Client: Here is my target, the putative colanic acid biosynthesis acetyltransferase WcaF: MILRGFGATIAHTAGIYPSARIWSPANLEVGDYAFIGPDVTVYSMGRIVLEPYALVSQGAYICAGTHDIEDVNFQLRSAPIRIEARAWVAAQAFVGPGVTVGRGAVLGARSCAFKNLEPWTVYVGNPAKAIKPRNVRFPDCPN

And here is my starting minibinder: GPVRPAVDLPADATPEDMQMAAMIKYFMAVGDPEDVEPTAEQISDREYRFTFADGSVVDVRRVD

Folding the sequences together gives this model.
Amino acid sequence: MILRGFGATIAHTAGIYPSARIWSPANLEVGDYAFIGPDVTVYSMGRIVLEPYALVSQGAYICAGTHDIEDVNFQLRSAPIRIEARAWVAAQAFVGPGVTVGRGAVLGARSCAFKNLEPWTVYVGNPAKAIKPRNVRFPDCPN
Amino acid sequence: GPVRPAVDLPADATPEDMQMAAMIKYFMAVGDPEDVEPTAEQISDREYRFTFADGSVVDVRRVD
């Protein structure tokens, strides 16, 4: 994969859609079975890590950098983003700098996260707020 | 039921891992998926069937 040649650390079982836009590949780490969907922007001006089985759906924006509007020089500031194991950043959602999307957390479609998301919790809105636990239930039906 | 795409995972994959793999397979195939988690049915000791809102099915199994 050409991204590894530019310094990205990508597990062989991971998937990255060809239309994803990755700014600084050396800052990107993608774990086993994690997936970056079509037209996702990975603005890796800071370190961005997708842990195993993390899913970033189409058109999402993972933004590890911003400009401080109160800085007289308007300088770019970066902060790392971690999308922890089994977390789901849904379609066209935005993850801001320094945010950890906790294990199994869901950031709903078109929602914007500016603070860490708790594990196994569903967040929606702009700014994103917790609305319910993520209920991943597997029926034990032997018959 | 009808035959569905299979996804093979390592033997130590958890049911949660299996669901994420199913979702990823589904999202790869459907350009504009709904933000709805699938329902799951255990069909053997190491295989789950995940059914999505549009009727799509993804089977996931643990293999050695």
């Amino acid at each position: 994969m050409i991204l590894r040649g530019f310094g990205a650390t990508i597990a062989h079982t991971a998937g990255i859609y060809p239309s994803a836009r990755i700014w600084s590949p050396a800052n990107l780490e993608v774990g086993d079975y994690a997936f970056i969907g079509p037209d996702v922007t990975v603005y890796s001006m800071g370190r961005i890590v997708l842990e195993p089985y993390a899913l970033v759906s189409q058109g999402a924006y993972i933004c590890a950098g911003t400009h401080d509007i109160e800085d007289v020089n308007f300088q770019l500031r970066s902060a790392p983003i971690r999308i922890e194991a089994r977390a789901w950043v849904a379609a066209q959602a935005f993850v801001g700098p320094g945010v950890t999307v906790g294990r199994g957390a869901v950031l709903g479609a078109r929602s914007c996260a500016f603070k860490n998301l708790e594990p196994w919790t569903v967040y929606v809105g702009n700014p994103a707020k917790a609305i319910k636990p993520r209920n991943v239930r597997f029926p034990d039906c032997p018959n | 039921g009808p035959v569905r795409p299979a996804v093979d995972l390592p033997a130590d994959a958890t049911p949660e891992d299996m669901q994420m793999a199913a979702m990823i397979k589904y999202f790869m195939a459907v350009g504009d998926p709904e933000d709805v988690e699938p329902t799951a049915e255990q069909i053997s000791d190491r295989e789950y069937r995940f059914t999505f809102a549009d009727g799509s099915v993804v089977d996931v199994r643990r293999v050695d």

Where does it sit?

Consultant: On a surface of target loops. The binder's helix lays M20, M23, I24, F27 and M28 across the target's F35, Y53, L55 and W88, while its helix and strands together surround target F138. Binder D17 and E37 form salt bridges with target R86 and R134, respectively. All structures and binding effects here are computed predictions, not laboratory measurements.

Client: The first step combines L9K, D32L, D35L and F50N. What happens?

Consultant: Predicted binding is greatly reduced. Strand residue L9 originally rests against target Y33 and Y53, and F50 against target F138. In the binder's loop, D32 hydrogen-bonds to target Q58 and D35 meets target W88. The variant cannot be placed reliably, so no single edit takes the blame. The starting design remains the current lead.

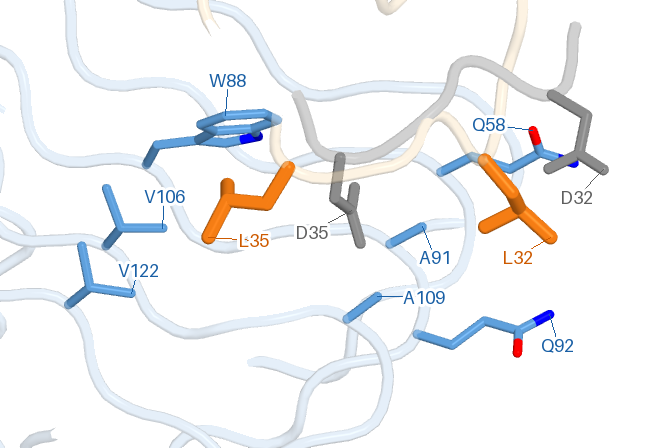
D35L and D32L near target Q58, W88 and A109, with old side chains gray, new ones orange and target residues blue. Only one of the repeated predictions is pictured each time, with dashes for its possible hydrogen bonds; the discussion ignores those that don't recur across predictions.

Client: What about Q19A, in the helix?

Consultant: It scores far below the current lead. Q19 lies against target F138, and the alanine variant has no dependable pose. A methyl group is probably too short to cover that ring.

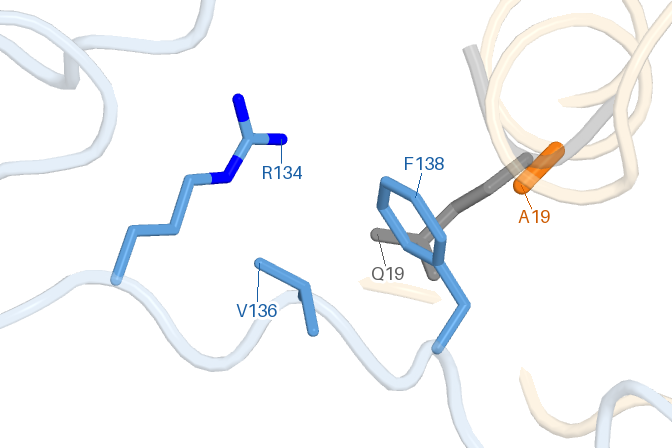
Q19A beside target R134, V136 and F138.

Client: And E16L, I24V and G31M together?

Consultant: Predicted binding is essentially unchanged, so these edits are not kept. In the helix, L16 retains glutamate's contacts with target W120 and F138 and adds R86 and R134, while the smaller V24 keeps target F35 but loses L55. Loop residue G31 grazes target Q58, whereas M31 finds no steady partner. Gains and losses may cancel.

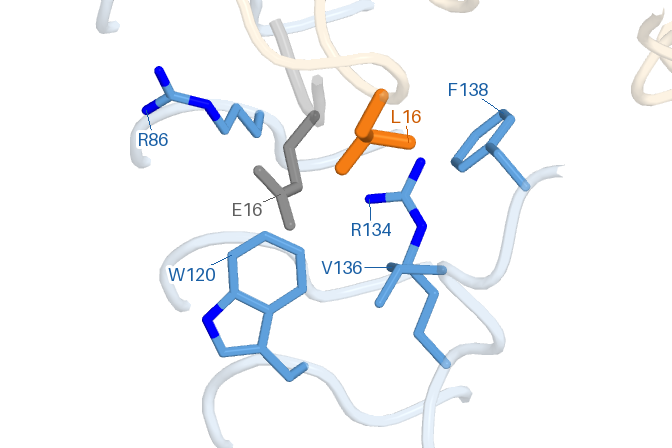
E16L among target R86, W120, R134 and F138.

Client: How do L9F, E37Y and F50T fare?

Consultant: Predicted affinity falls sharply. The edits alter side chains that meet target Y33, Y53, R134 and F138, and no trustworthy pose emerges. Tyrosine cannot reproduce the salt bridge from the binder's loop to R134, which is one possible cause.

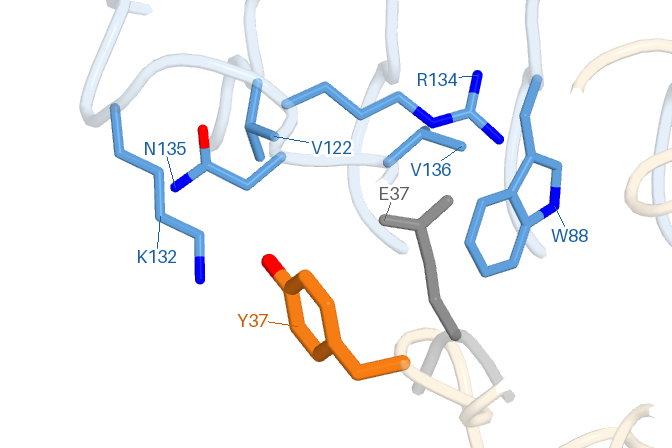
E37Y, laid onto the earlier design's pose, near target W88 and R134.

Client: Suppose the step is P15F, V36W and E37I.

Consultant: That is predicted to weaken binding greatly. Helix residue P15 normally touches target F138, and loop residue V36 brushes target W88. Added bulk or the loss of E37's charge could be responsible, but the variant's placement is too uncertain to tell.

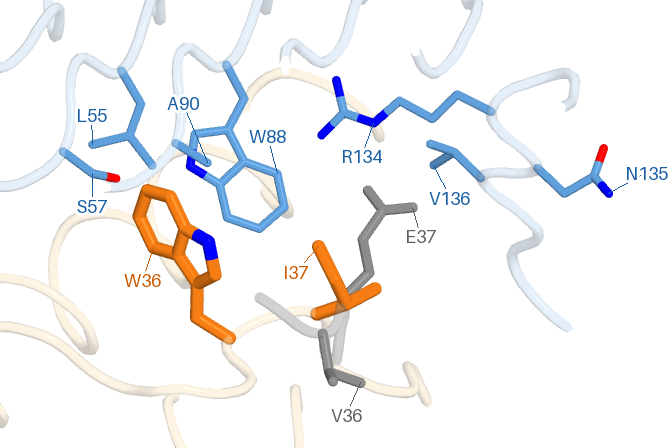
E37I and V36W, overlaid on the earlier pose, near target L55, W88 and R134.

Client: What does F27T do alone?

Consultant: It scores far below the current lead. The helix's F27 spans target L55, S57 and W88, and with threonine the binder has no reliable position. That short, branched side chain probably gives up the ring's contacts without reaching replacements.

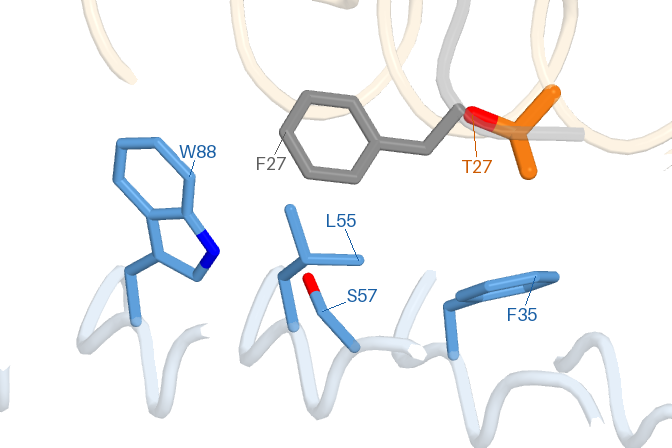
F27T facing target F35, L55, S57 and W88.

Client: Next come A21L, F27E, E41L and Q42K.

Consultant: Predicted binding is improved, and this becomes the current lead. E27 trades the ring's contacts with target L55 and W88 for F35 and P38, and hydrogen-bonds to target S57 and the backbone of Q58. A carboxylate suits such donors.

On the binder's second strand, position 41 goes from no steady contact to lying against target C141 and P142. Position 42, previously just grazing that stretch, forms backbone hydrogen bonds with target P139 and C141, which need not depend on lysine's charge. Binder I43 also meets C141, while helix residue L21 only begins to brush target Y33. The step does not separate these contributions.

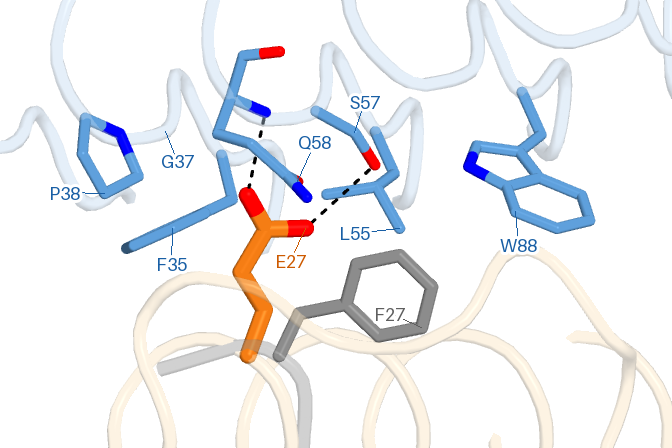
F27E among target F35, P38, S57 and Q58.

Client: What about another helix glutamate, M20E?

Consultant: Predicted affinity falls steeply. M20 nestles among target Y53, L55 and R86, and the variant yields no credible pose. Despite the nearby arginine, burying a charge in this largely hydrophobic spot is probably costly.

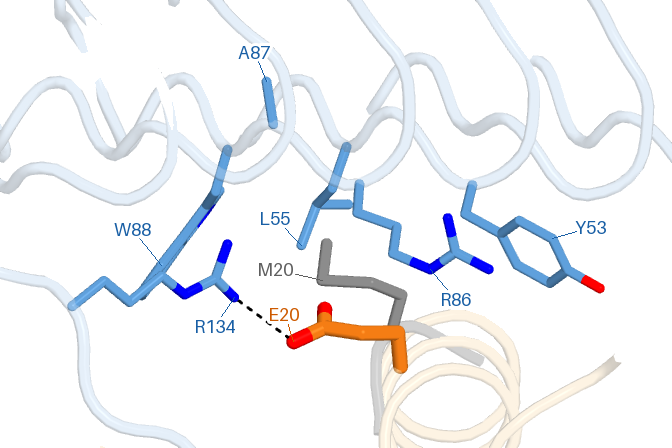
M20E beside target Y53, L55 and R86.

Client: And D35E, E37N, A40L and L41K?

Consultant: Predicted binding is much reduced. In the current lead, loop residues D35 and E37 touch target W88, with E37 also pairing with R134. Strand residue A40 meets target F138, and L41 meets target C141 and P142. Without a reliable new pose, a lost salt bridge, crowding at 40 and charge at 41 all remain possible causes.

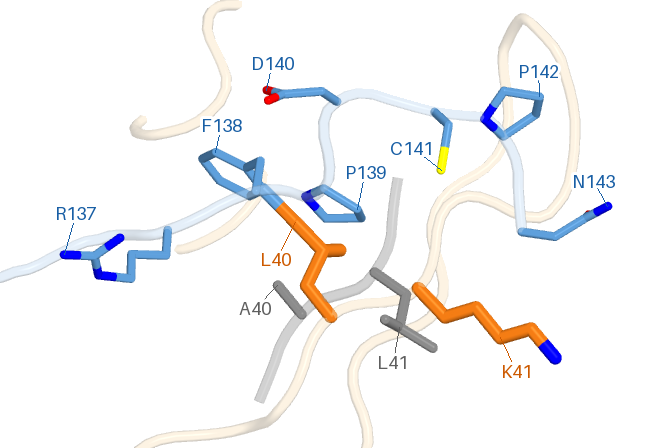
A40L and L41K along target F138, C141 and P142.

Client: How does the loop edit P33A do?

Consultant: It scores above the current lead and replaces it. Proline only skims target Q58, and alanine lightly touches S57, Q58 and A91. Binder E37 also gains packing against target R134. These small changes hardly explain the result, though removing proline may let the loop settle more comfortably.

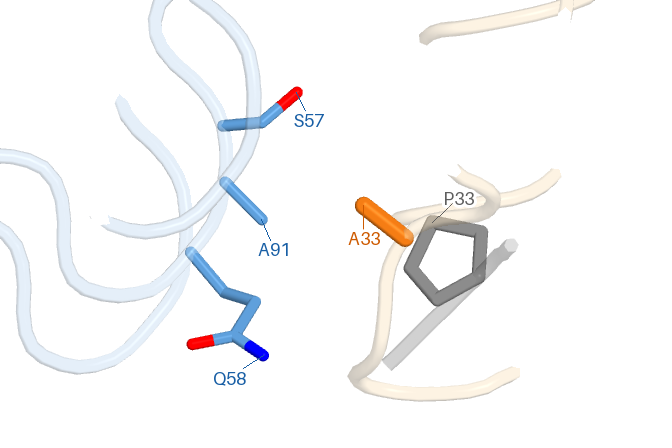
P33A near target S57, Q58 and A91.

Client: And next door, E34V?

Consultant: This is predicted to weaken binding, so it is dropped. Valine rests against target W88, which E34 merely grazes. However, binder E27 exchanges target F35 and P38 for L55 and loses its hydrogen bond to the Q58 backbone. The local gain seems to disturb more useful contacts.

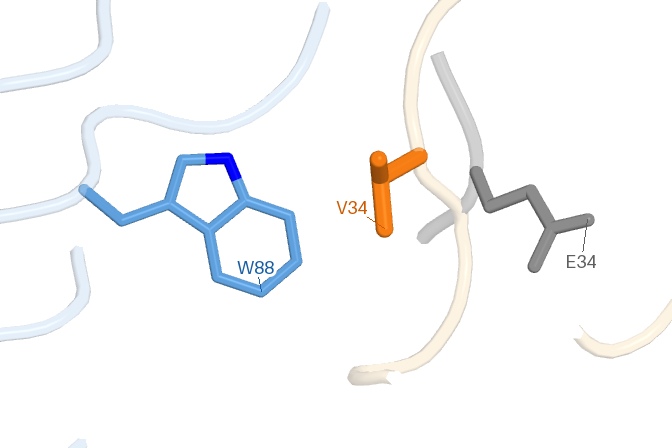
E34V beside target W88.

Client: What happens with M20F?

Consultant: Predicted affinity falls a long way. The ring leaves methionine's target partners Y53 and L55, keeps R86, and reaches W120, R134, V136 and F138. The whole binder shifts, and its M23 loses target L55 as well. Taken with M20E, this suggests that the site needs methionine's flexible shape as well as its hydrophobicity.

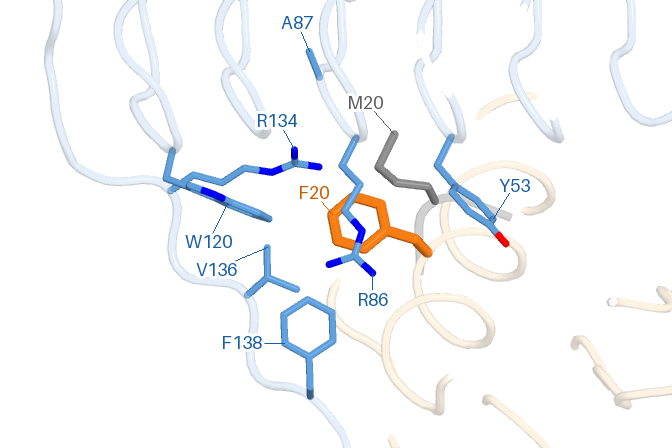
M20F among target Y53, R86, W120 and F138.

Client: How about D17W, I43Y and Y48W?

Consultant: The combination scores far below the current lead. Helix residue D17 loses the charge that pairs with target R86, while strand residues I43 and Y48, which touch target C141 and F138 respectively, grow larger. Either kind of change could hurt, and there is no dependable pose to distinguish them.

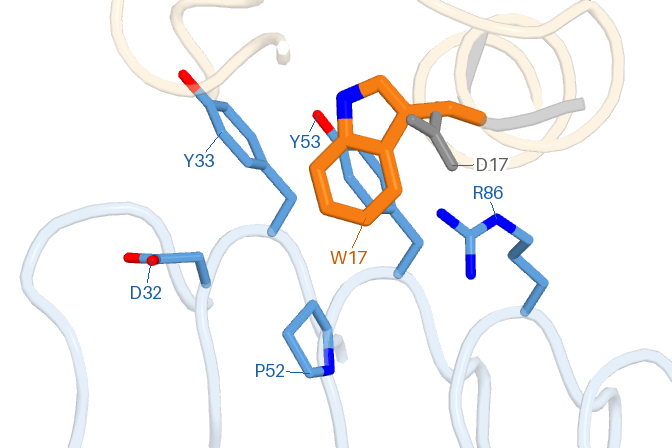
D17W, placed on the earlier design's pose, near target Y33, Y53 and R86.

Client: What does M28G do?

Consultant: Predicted binding is strongly reduced. Methionine's contact with target F35 gives way to a backbone hydrogen bond with target Y17. Farther off, binder K42 loses its bonds to target P139 and C141. Glycine removes the side chain and may loosen the helix, with effects across the interface.

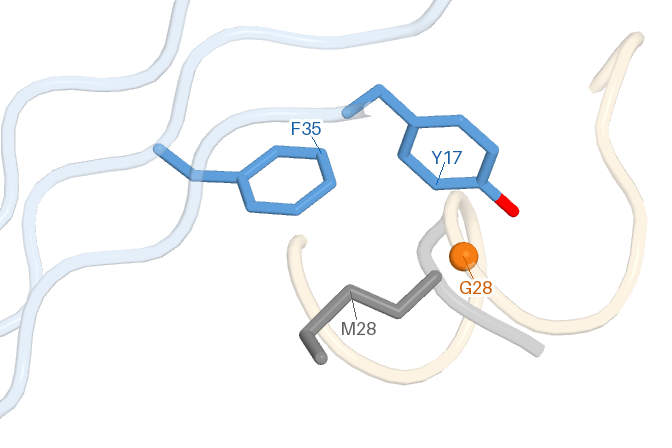
M28G next to target Y17 and F35.

Client: And an aromatic ring at 27 again, with E27Y?

Consultant: It is predicted to weaken binding substantially. Tyrosine lies against target L55 and W88, as the original phenylalanine does, but gives up glutamate's hydrogen bonds to S57 and Q58. Binder D32 also loses its bond to Q58. This single edit suggests that the polar contacts are worth more here than aromatic packing.

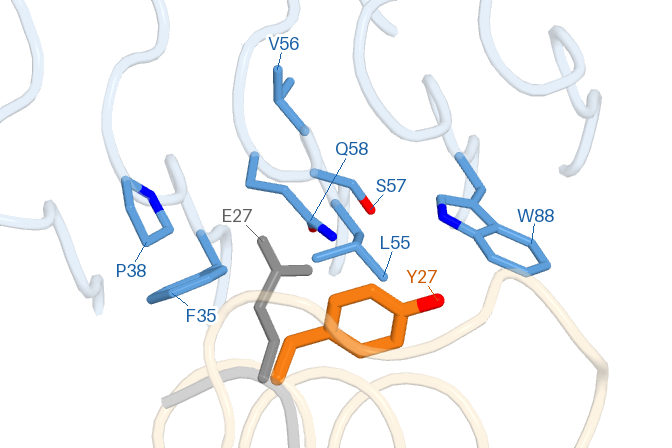
E27Y among target L55, S57, Q58 and W88.

Client: What comes of D8E, L9S and M28E?

Consultant: Predicted affinity rises, making this the current lead. On the first strand, position 8 has no steady contact either way, and S9 gives up leucine's contacts with target Y33 and Y53. E28 still meets target F35, presumably through the methylene groups that glycine lacks, and binder Q19 regains target F138. The contacts do not clearly explain the gain or single out an edit.

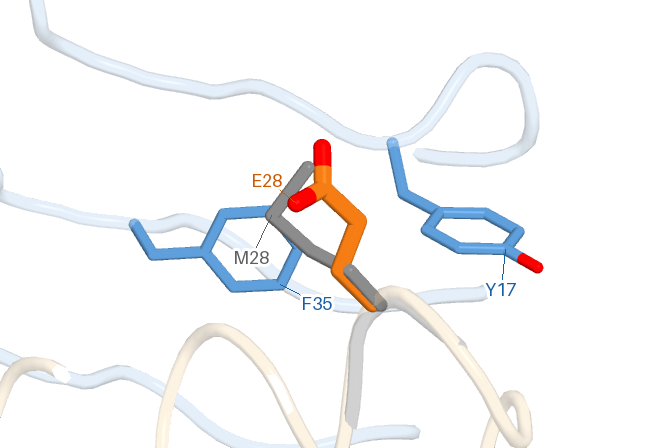
M28E beside target Y17 and F35.

Client: And M23L, E27A and E28Q, all in the helix?

Consultant: Predicted binding is greatly reduced. L23 keeps methionine's contact with target W88 but loses L55, while Q28 still touches target F35. A27 has no steady contact, so the hydrogen bonds from that position to target S57 and Q58 vanish. That loss fits the E27Y result, though the other edits may contribute.

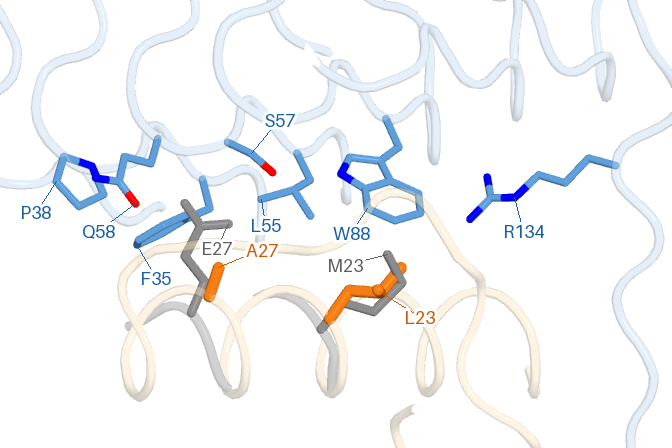
E27A and M23L near target L55, S57, Q58 and W88.

Client: Which design is best overall?

Consultant: The one carrying D8E, L9S, A21L, F27E, M28E, P33A, E41L and Q42K. It scores far above the start, with a confidently predicted interface. Its sequence is: GPVRPAVESPADATPEDMQMLAMIKYEEAVGDAEDVEPTALKISDREYRFTFADGSVVDVRRVD

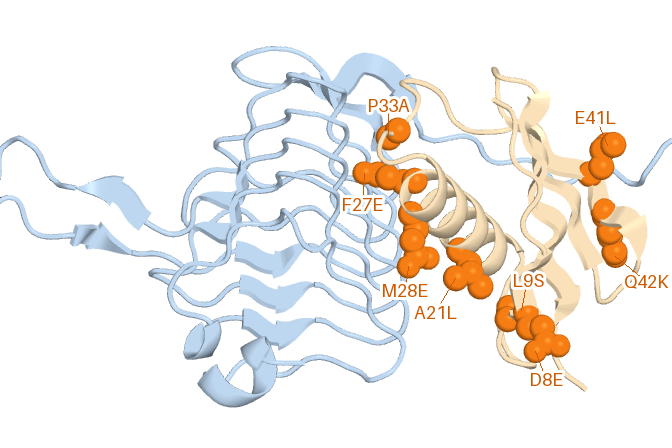
The final complex, with the target pale blue, the binder pale orange and side chains that differ from the start as orange spheres.

Client: So what does this target want from a binder?

Consultant: The predictions favor a helix with a hydrophobic middle, where M20, M23 and I24 cover target L55 and its aromatic neighbors. They favor glutamate at 27 for hydrogen bonds to target S57 and Q58, a side chain at 28 long enough to reach target F35, and alanine over proline at 33. Q19 appears important against target F138, which binder P15, E16, A40, Y48 and F50 also surround.

With support only from combined edits, they also favor keeping D17 and E37 acidic opposite target R86 and R134, and a second strand that pairs its backbone with target P139 and C141, with leucine at 41.

They argue against a negative charge or a ring at 20, very short side chains at 19, 27 or 28, and extra hydrophobic contact bought at the expense of E27's hydrogen bonds.